Student: A leucine right after three consecutive prolines stands out in this site. The target is a bacterial GIY-YIG domain-containing protein: MSKWSDWRPFPDPRSGSYLSAPFGIGVYELRNRGTGELVLYGKSKNVARRMSSILPPPLGAGTRNNLAKREYVLKHLAEIDYRTMACADEAAALAAEANLRSSNKYRFPT

The starting binder is a nanobody, numbered sequentially along its chain: DVQLQASGGGSVQAGGSLRLSCVASQNISSFYGLGWYRQVPGSQRERVALIGSTRKLYAGSVEGRFTISRDNAKNSIYLQMNNLKPEDSAVYYCRAFYNKEYWGQGTQVTVSS

This is the structural model for those sequences.
Amino acid sequence: MSKWSDWRPFPDPRSGSYLSAPFGIGVYELRNRGTGELVLYGKSKNVARRMSSILPPPLGAGTRNNLAKREYVLKHLAEIDYRTMACADEAAALAAEANLRSSNKYRFPT
Amino acid sequence: DVQLQASGGGSVQAGGSLRLSCVASQNISSFYGLGWYRQVPGSQRERVALIGSTRKLYAGSVEGRFTISRDNAKNSIYLQMNNLKPEDSAVYYCRAFYNKEYWGQGTQVTVSS
């Protein structure tokens, strides 16, 4: 059975912090700790690589599809937490993603 | 698991150059970042340079003198160090940003005046 990690502060690698996430299939979500708002979620065949696109420079560079999400996260970086769930396979990841989507509580729907 | 092996340290006169190498046990294109850090006895490791997919970041004290680079085909990252100064003397560590934190064993750089 897949299990969520604890919430962790979203890292700024320039300060020595790092993204602790599966280099494999799973789901992830981010929240604003100060407001309690869920910000975004995603599913990926490689969660660490997908989430790394959000990181501050030089490690993250964004994608053409995450500009608004990344802009929000970087603006509020000190208040952003993340957590991840490693999944055994694509079917488990799809089911987990569907549960996240059905909550319909994210600032940025995927 | 990821293993990193740093090499290329040595002794050099001030004004000289050295090139550090770090070889990874897996494809470095998978890592979301790579870096070089250094440490003198009694101090914490300090960031020297970071490299992402396209962008680089340097400590102010080395900017213009040091260049970080990567060669994905050789699973290697490099630190070219030019115009070395005695204050650059330290143990240099490579670092990989992957599913967790990975460090090389370090290589000593000694710059004599």

Where does it sit?

Tutor: Mostly on target loops: the one bearing that leucine, Leu59, and the stretch from Pro13 to Phe23. All structures and binding effects here are computed predictions, not measurements. The binder's Tyr32, in CDR1, lies against target Leu19, Ser52, Leu55 and Leu59 and hydrogen-bonds to the Leu19 backbone. Its framework Arg47 bonds to the backbone of target Arg14.

Student: The first round mutates the binder's CDR2 with Leu50→Tyr. What happens?

Tutor: Predicted affinity falls. Leu50 rests against target Arg14 and Pro58, whereas the tyrosine variant has no reliable placement. The ring may be too bulky there, and the starting design remains the running best.

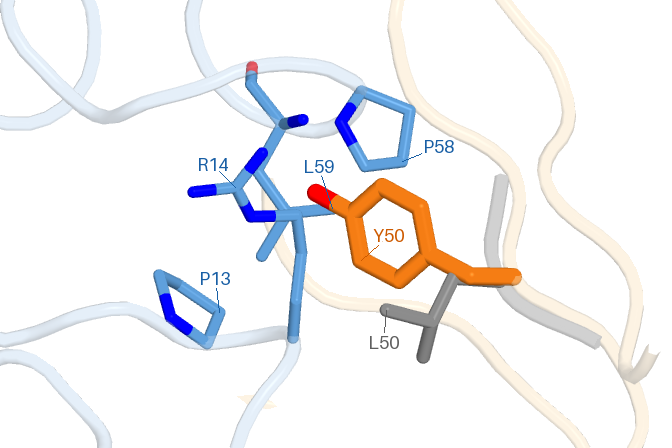
Leu50→Tyr overlaid on the earlier pose near target Arg14, Pro58 and Leu59, with the old side chain gray, the new one orange and target residues blue. Each close-up shows one of several predicted models, with close polar atoms joined by dashes; the text counts only contacts that most of the models share.

Student: What about Leu57→Arg, also in CDR2?

Tutor: It is predicted to bind worse and is dropped. Leu57 also lies against target Arg14 and Pro58, and with arginine the binding position becomes uncertain. A charged group plausibly makes a poor cover for the proline ring and the hydrocarbon stem of Arg14.

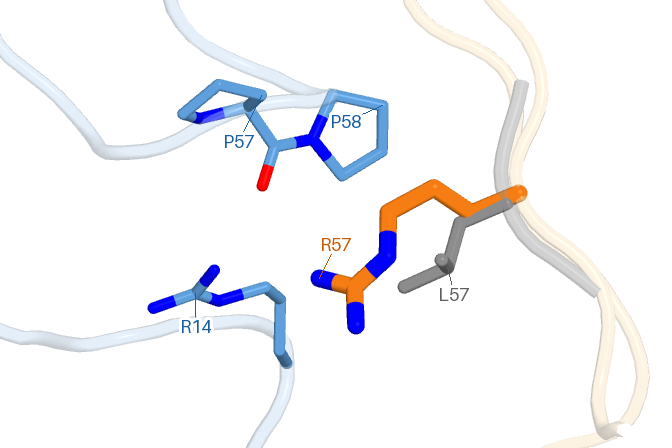
Leu57→Arg overlaid on the earlier pose near target Arg14, Pro57 and Pro58.

Student: And Arg55→Gly in the same loop?

Tutor: Predicted binding is stronger, making this the running best. Arg55 leans on target Pro58, which glycine only grazes. However, the binder's Ser53 and Thr54 gain backbone-to-backbone hydrogen bonds with Pro58, and Ser53 bonds to the Leu59 backbone. Binder Leu50 loses Pro58, and Phe97 loses Leu59. Glycine's flexibility probably lets CDR2 settle against the target's main chain, outweighing that lost packing.

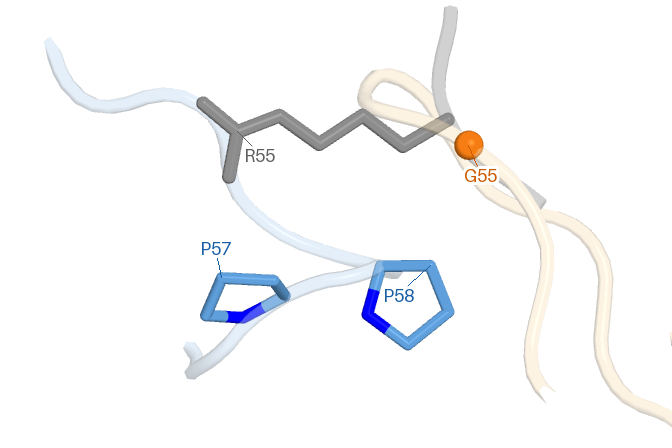
Arg55→Gly beside target Pro57 and Pro58.

Student: With Gly55 carried forward, how does its neighbor Thr54→Ile fare?

Tutor: The mutation is predicted to be damaging. Thr54 hydrogen-bonds to target Pro58 and sits against Pro58 and Ala61, but the isoleucine variant cannot be placed with confidence. Both residues branch alike, so the missing hydroxyl or extra bulk may be responsible. Threonine stays.

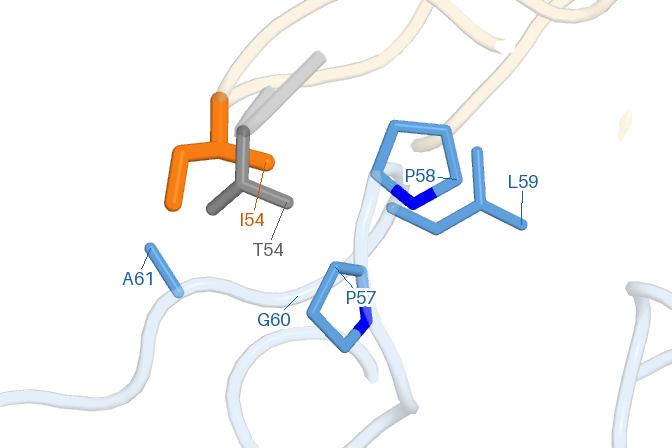
Thr54→Ile beside target Pro58, Leu59 and Ala61.

Student: What does Glu101→Ile do in CDR3?

Tutor: Predicted affinity falls sharply, so glutamate is kept. Glu101 lies against target Tyr18, and with isoleucine no dependable complex emerges. That contact alone hardly explains the loss, though a polar side chain may suit this edge of the interface.

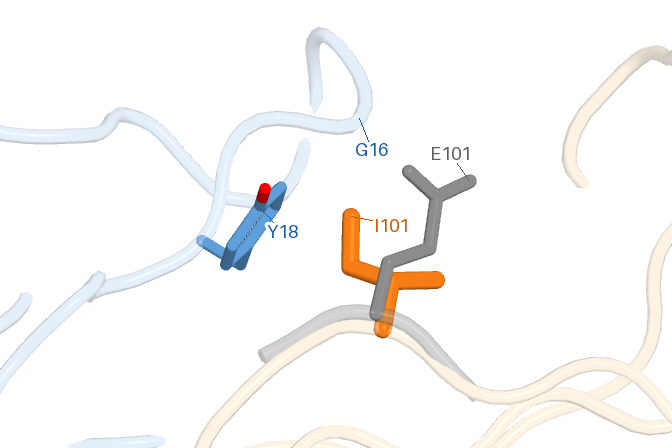
Glu101→Ile overlaid on the earlier pose near target Gly16 and Tyr18.

Student: And Tyr98→Arg, also in CDR3?

Tutor: It is predicted to be highly advantageous and becomes the running best. Both side chains lie against target Phe23. Elsewhere, the binder's Tyr32 gains Pro13, Leu50 gains Leu59 and Asn99 picks up contact with Phe23, while Thr54 loses its packing against Pro58. Arginine's long stem and flat, positive tip can suit an aromatic ring, and the interface may also seat better around it.

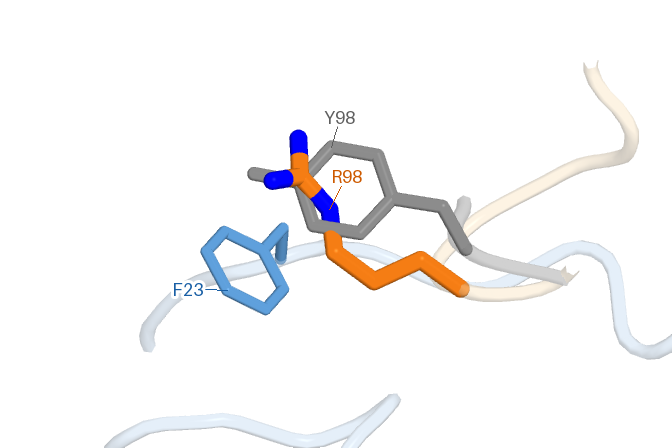
Tyr98→Arg beside target Phe23.

Student: Now carrying Gly55 and Arg98, what comes of Gly33→Ile in CDR1?

Tutor: Predicted binding is much weaker, and glycine stays. Gly33 just brushes target Leu59, and the isoleucine variant has no trustworthy pose. What looks like a gap to fill is probably room that Leu59 or nearby binder residues need.

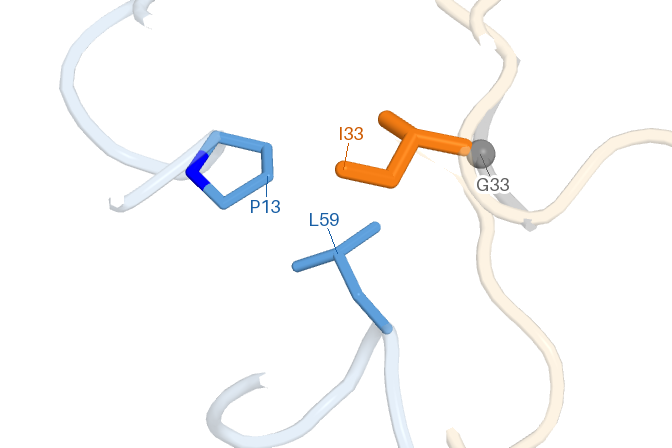
Gly33→Ile overlaid on the earlier pose near target Pro13 and Leu59.

Student: Back in CDR2, what about Leu50→Lys?

Tutor: That is predicted to bind far worse and is discarded. Leu50 now meets target Leu59, while lysine leaves the complex poorly defined. Burying a charge against leucine, close to the positive target Arg14, is likely costly.

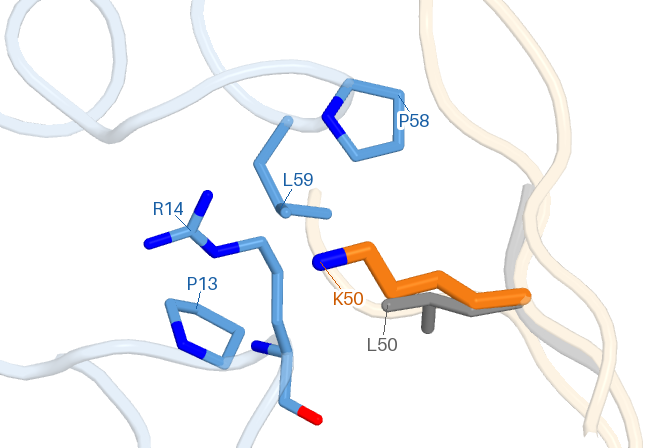
Leu50→Lys overlaid on the earlier pose near target Arg14, Pro58 and Leu59.

Student: How does Phe97→Ser in CDR3 turn out?

Tutor: Predicted affinity drops steeply, so phenylalanine remains. Its ring nestles against target Pro13 and Tyr18, whereas serine keeps no consistent contact. Proline and tyrosine both pack well with aromatic rings, and serine is presumably too small and polar to substitute.

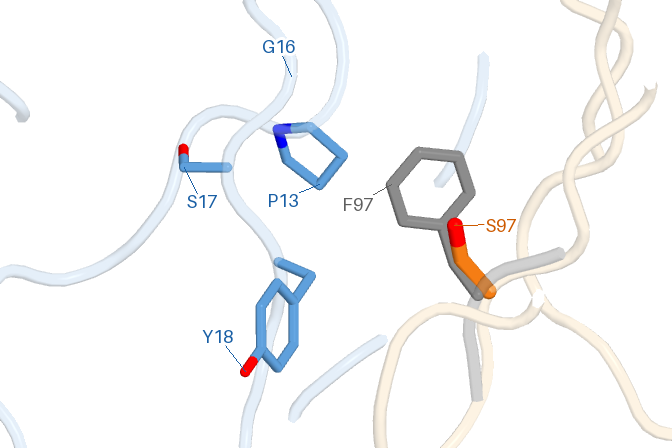
Phe97→Ser beside target Pro13, Gly16 and Tyr18.

Student: And Glu101→Trp?

Tutor: It is predicted to be severely damaging and is not kept. Glutamate's contact with target Tyr18 gives way to an uncertain pose, although tryptophan could in principle stack on tyrosine. Two differently shaped hydrophobic replacements now fare badly, suggesting that the carboxylate matters, perhaps through the neighboring binder Arg95.

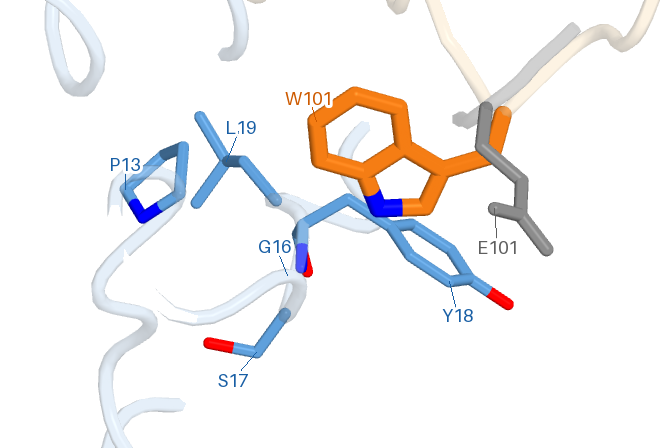
Glu101→Trp overlaid on the earlier pose near target Gly16, Tyr18 and Leu19.

Student: What happens with Phe97→Tyr?

Tutor: Predicted binding is far weaker, leaving the running best unchanged. Only a hydroxyl is added to the ring that meets target Pro13 and Tyr18, yet the binder no longer docks convincingly. Together with serine, this suggests a snug spot that needs a nonpolar ring.

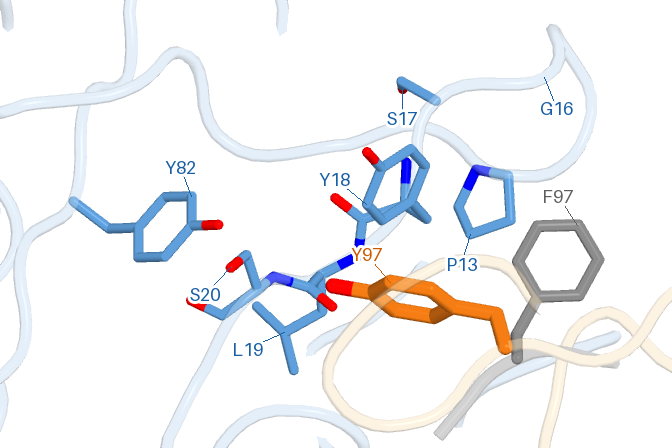
Phe97→Tyr overlaid on the earlier pose near target Pro13, Tyr18 and Leu19.

Student: What about Asn99→Tyr in the same loop?

Tutor: The variant is predicted to bind much worse and is set aside. Asn99 touches target Phe23 and forms a backbone-to-backbone hydrogen bond with Ala21. Tyrosine keeps the Phe23 contact but loses the bond, and binder Phe97 slips off Pro13. Asparagine readily adopts tight turns, so it may support a loop shape that tyrosine disturbs.

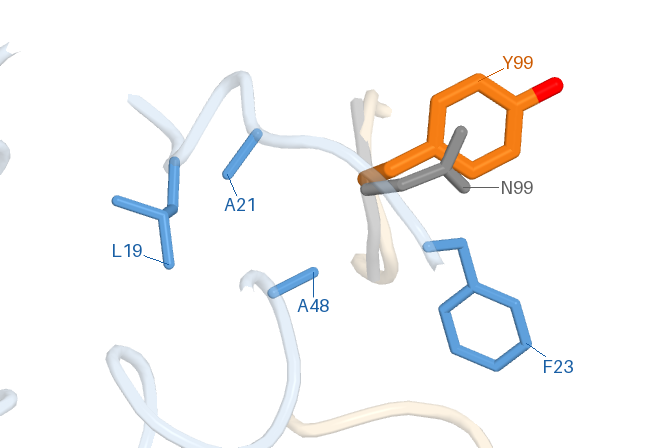
Asn99→Tyr beside target Ala21 and Phe23.

Student: And Leu57→Glu in CDR2?

Tutor: Predicted affinity falls a long way, so leucine stays. Glutamate might seem a partner for target Arg14, but it holds no lasting contact in place of leucine's with Arg14 and Pro58. The binder shifts, and its Tyr32 and Phe97 both lose Pro13. With either charge disfavored, nonpolar packing appears to be what counts.

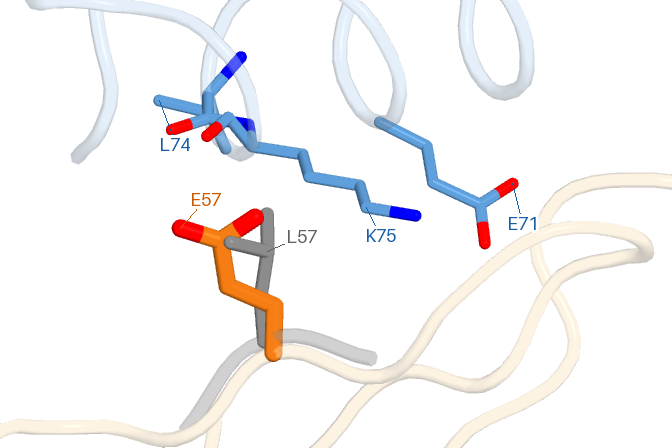
Leu57→Glu with the old binder overlaid on the new pose, near target Glu71, Leu74 and Lys75.

Student: What does Leu50→Ile do?

Tutor: Predicted binding is weaker, and the mutation is dropped. Isoleucine contacts target Arg14 and Pro58 instead of Leu59, and binder Ser30 gains Phe23. Given tyrosine and lysine too, leucine's particular shape seems to matter as well as its hydrophobicity.

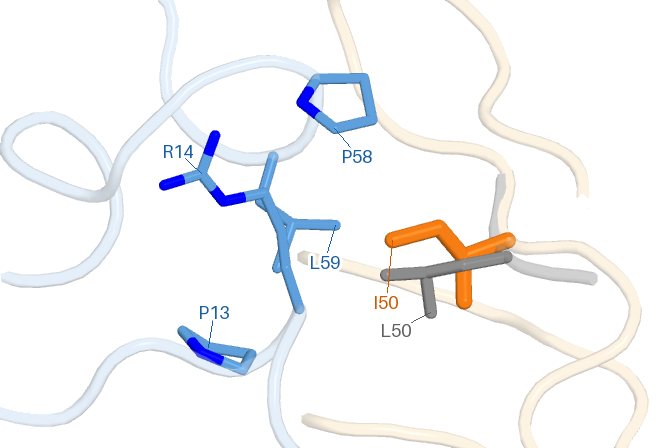
Leu50→Ile beside target Arg14, Pro58 and Leu59.

Student: How about Gly52→His, also in CDR2?

Tutor: It is predicted to be very damaging, so glycine is retained. Gly52 skims target Pro58 and Leu59, and histidine leaves the pose unresolved. A ring here probably obstructs the close approach that binder Ser53 and Thr54 need for their hydrogen bonds.

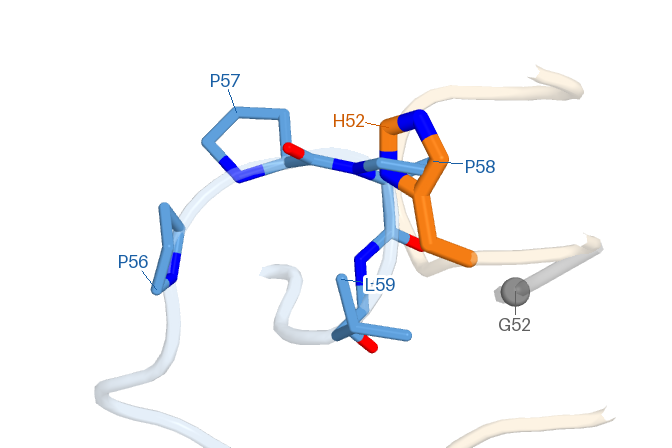
Gly52→His overlaid on the earlier pose near target Pro57, Pro58 and Leu59.

Student: And Arg95→Val in CDR3?

Tutor: Predicted affinity drops heavily, and arginine stays. Arg95 hydrogen-bonds to the backbone of target Gly16, while the valine variant finds no credible placement. Valine is short and has no side-chain donor, which likely explains the loss.

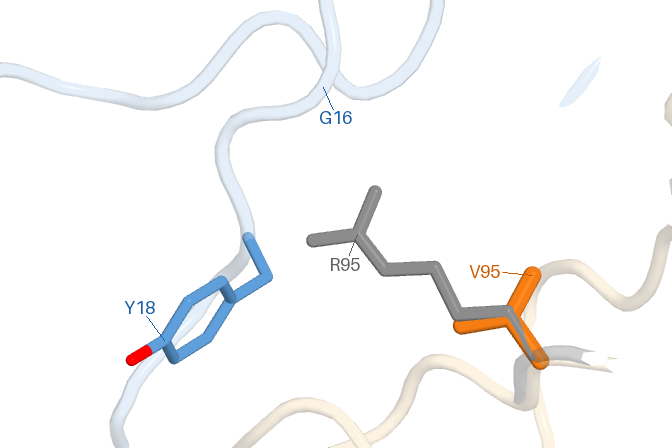
Arg95→Val overlaid on the earlier pose near target Gly16 and Tyr18.

Student: What comes of Arg98→Ser?

Tutor: It is predicted to bind far worse and is not adopted. Arginine lies against target Phe23, whereas serine only brushes Phe23 and Leu19. Binder Thr54 regains its packing on Pro58, but Tyr32 and Phe97 lose Pro13, and Leu50 loses Leu59. So arginine's advantage over tyrosine seems to come from its own reach and chemistry, beyond simply removing a bulky ring.

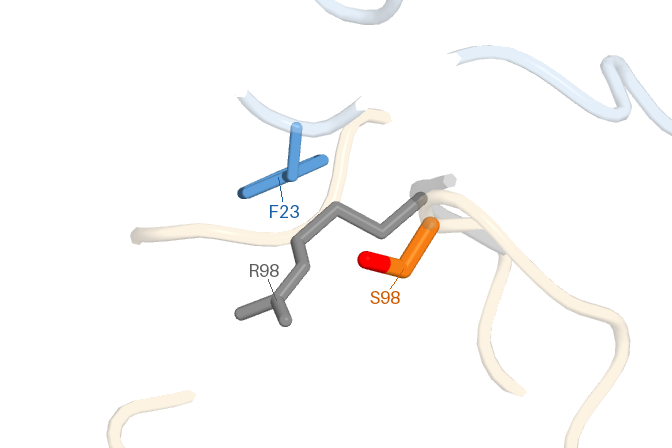
Arg98→Ser beside target Phe23.

Student: Which design is best overall?

Tutor: The one with Arg55→Gly and Tyr98→Arg, which has a confidently modelled interface and is predicted to bind far better than the start: DVQLQASGGGSVQAGGSLRLSCVASQNISSFYGLGWYRQVPGSQRERVALIGSTGKLYAGSVEGRFTISRDNAKNSIYLQMNNLKPEDSAVYYCRAFRNKEYWGQGTQVTVSS

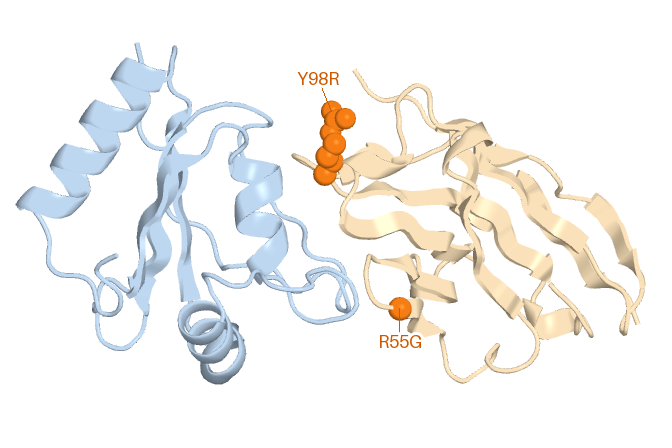
The final complex, with the target pale blue, the binder pale orange and the side chains that differ from the start as orange spheres.

Student: What does this target want from a binder?

Tutor: The predictions favor close backbone contact surrounded by well-fitted packing. Along target Pro58 and Leu59, that means binder Ser53 and Thr54 making hydrogen bonds, with glycines at 33, 52 and 55 apparently providing room and flexibility. Leucine is favored at 50 for target Leu59, and at 57 for Arg14 and Pro58.

In CDR3, they favor Arg95 reaching the target's Gly16 backbone, Phe97 against Pro13 and Tyr18, Arg98 on Phe23, Asn99 bonding to Ala21, and Glu101 beside Tyr18. Binder Tyr32 and Arg47 also carry contacts, though no mutation tests them.

They disfavor bulk at binder positions 33 and 52, charge at 50 and 57, a hydroxyl at 97, short side chains at 95 and 98, tyrosine at 99, and hydrophobic replacements at 54 and 101.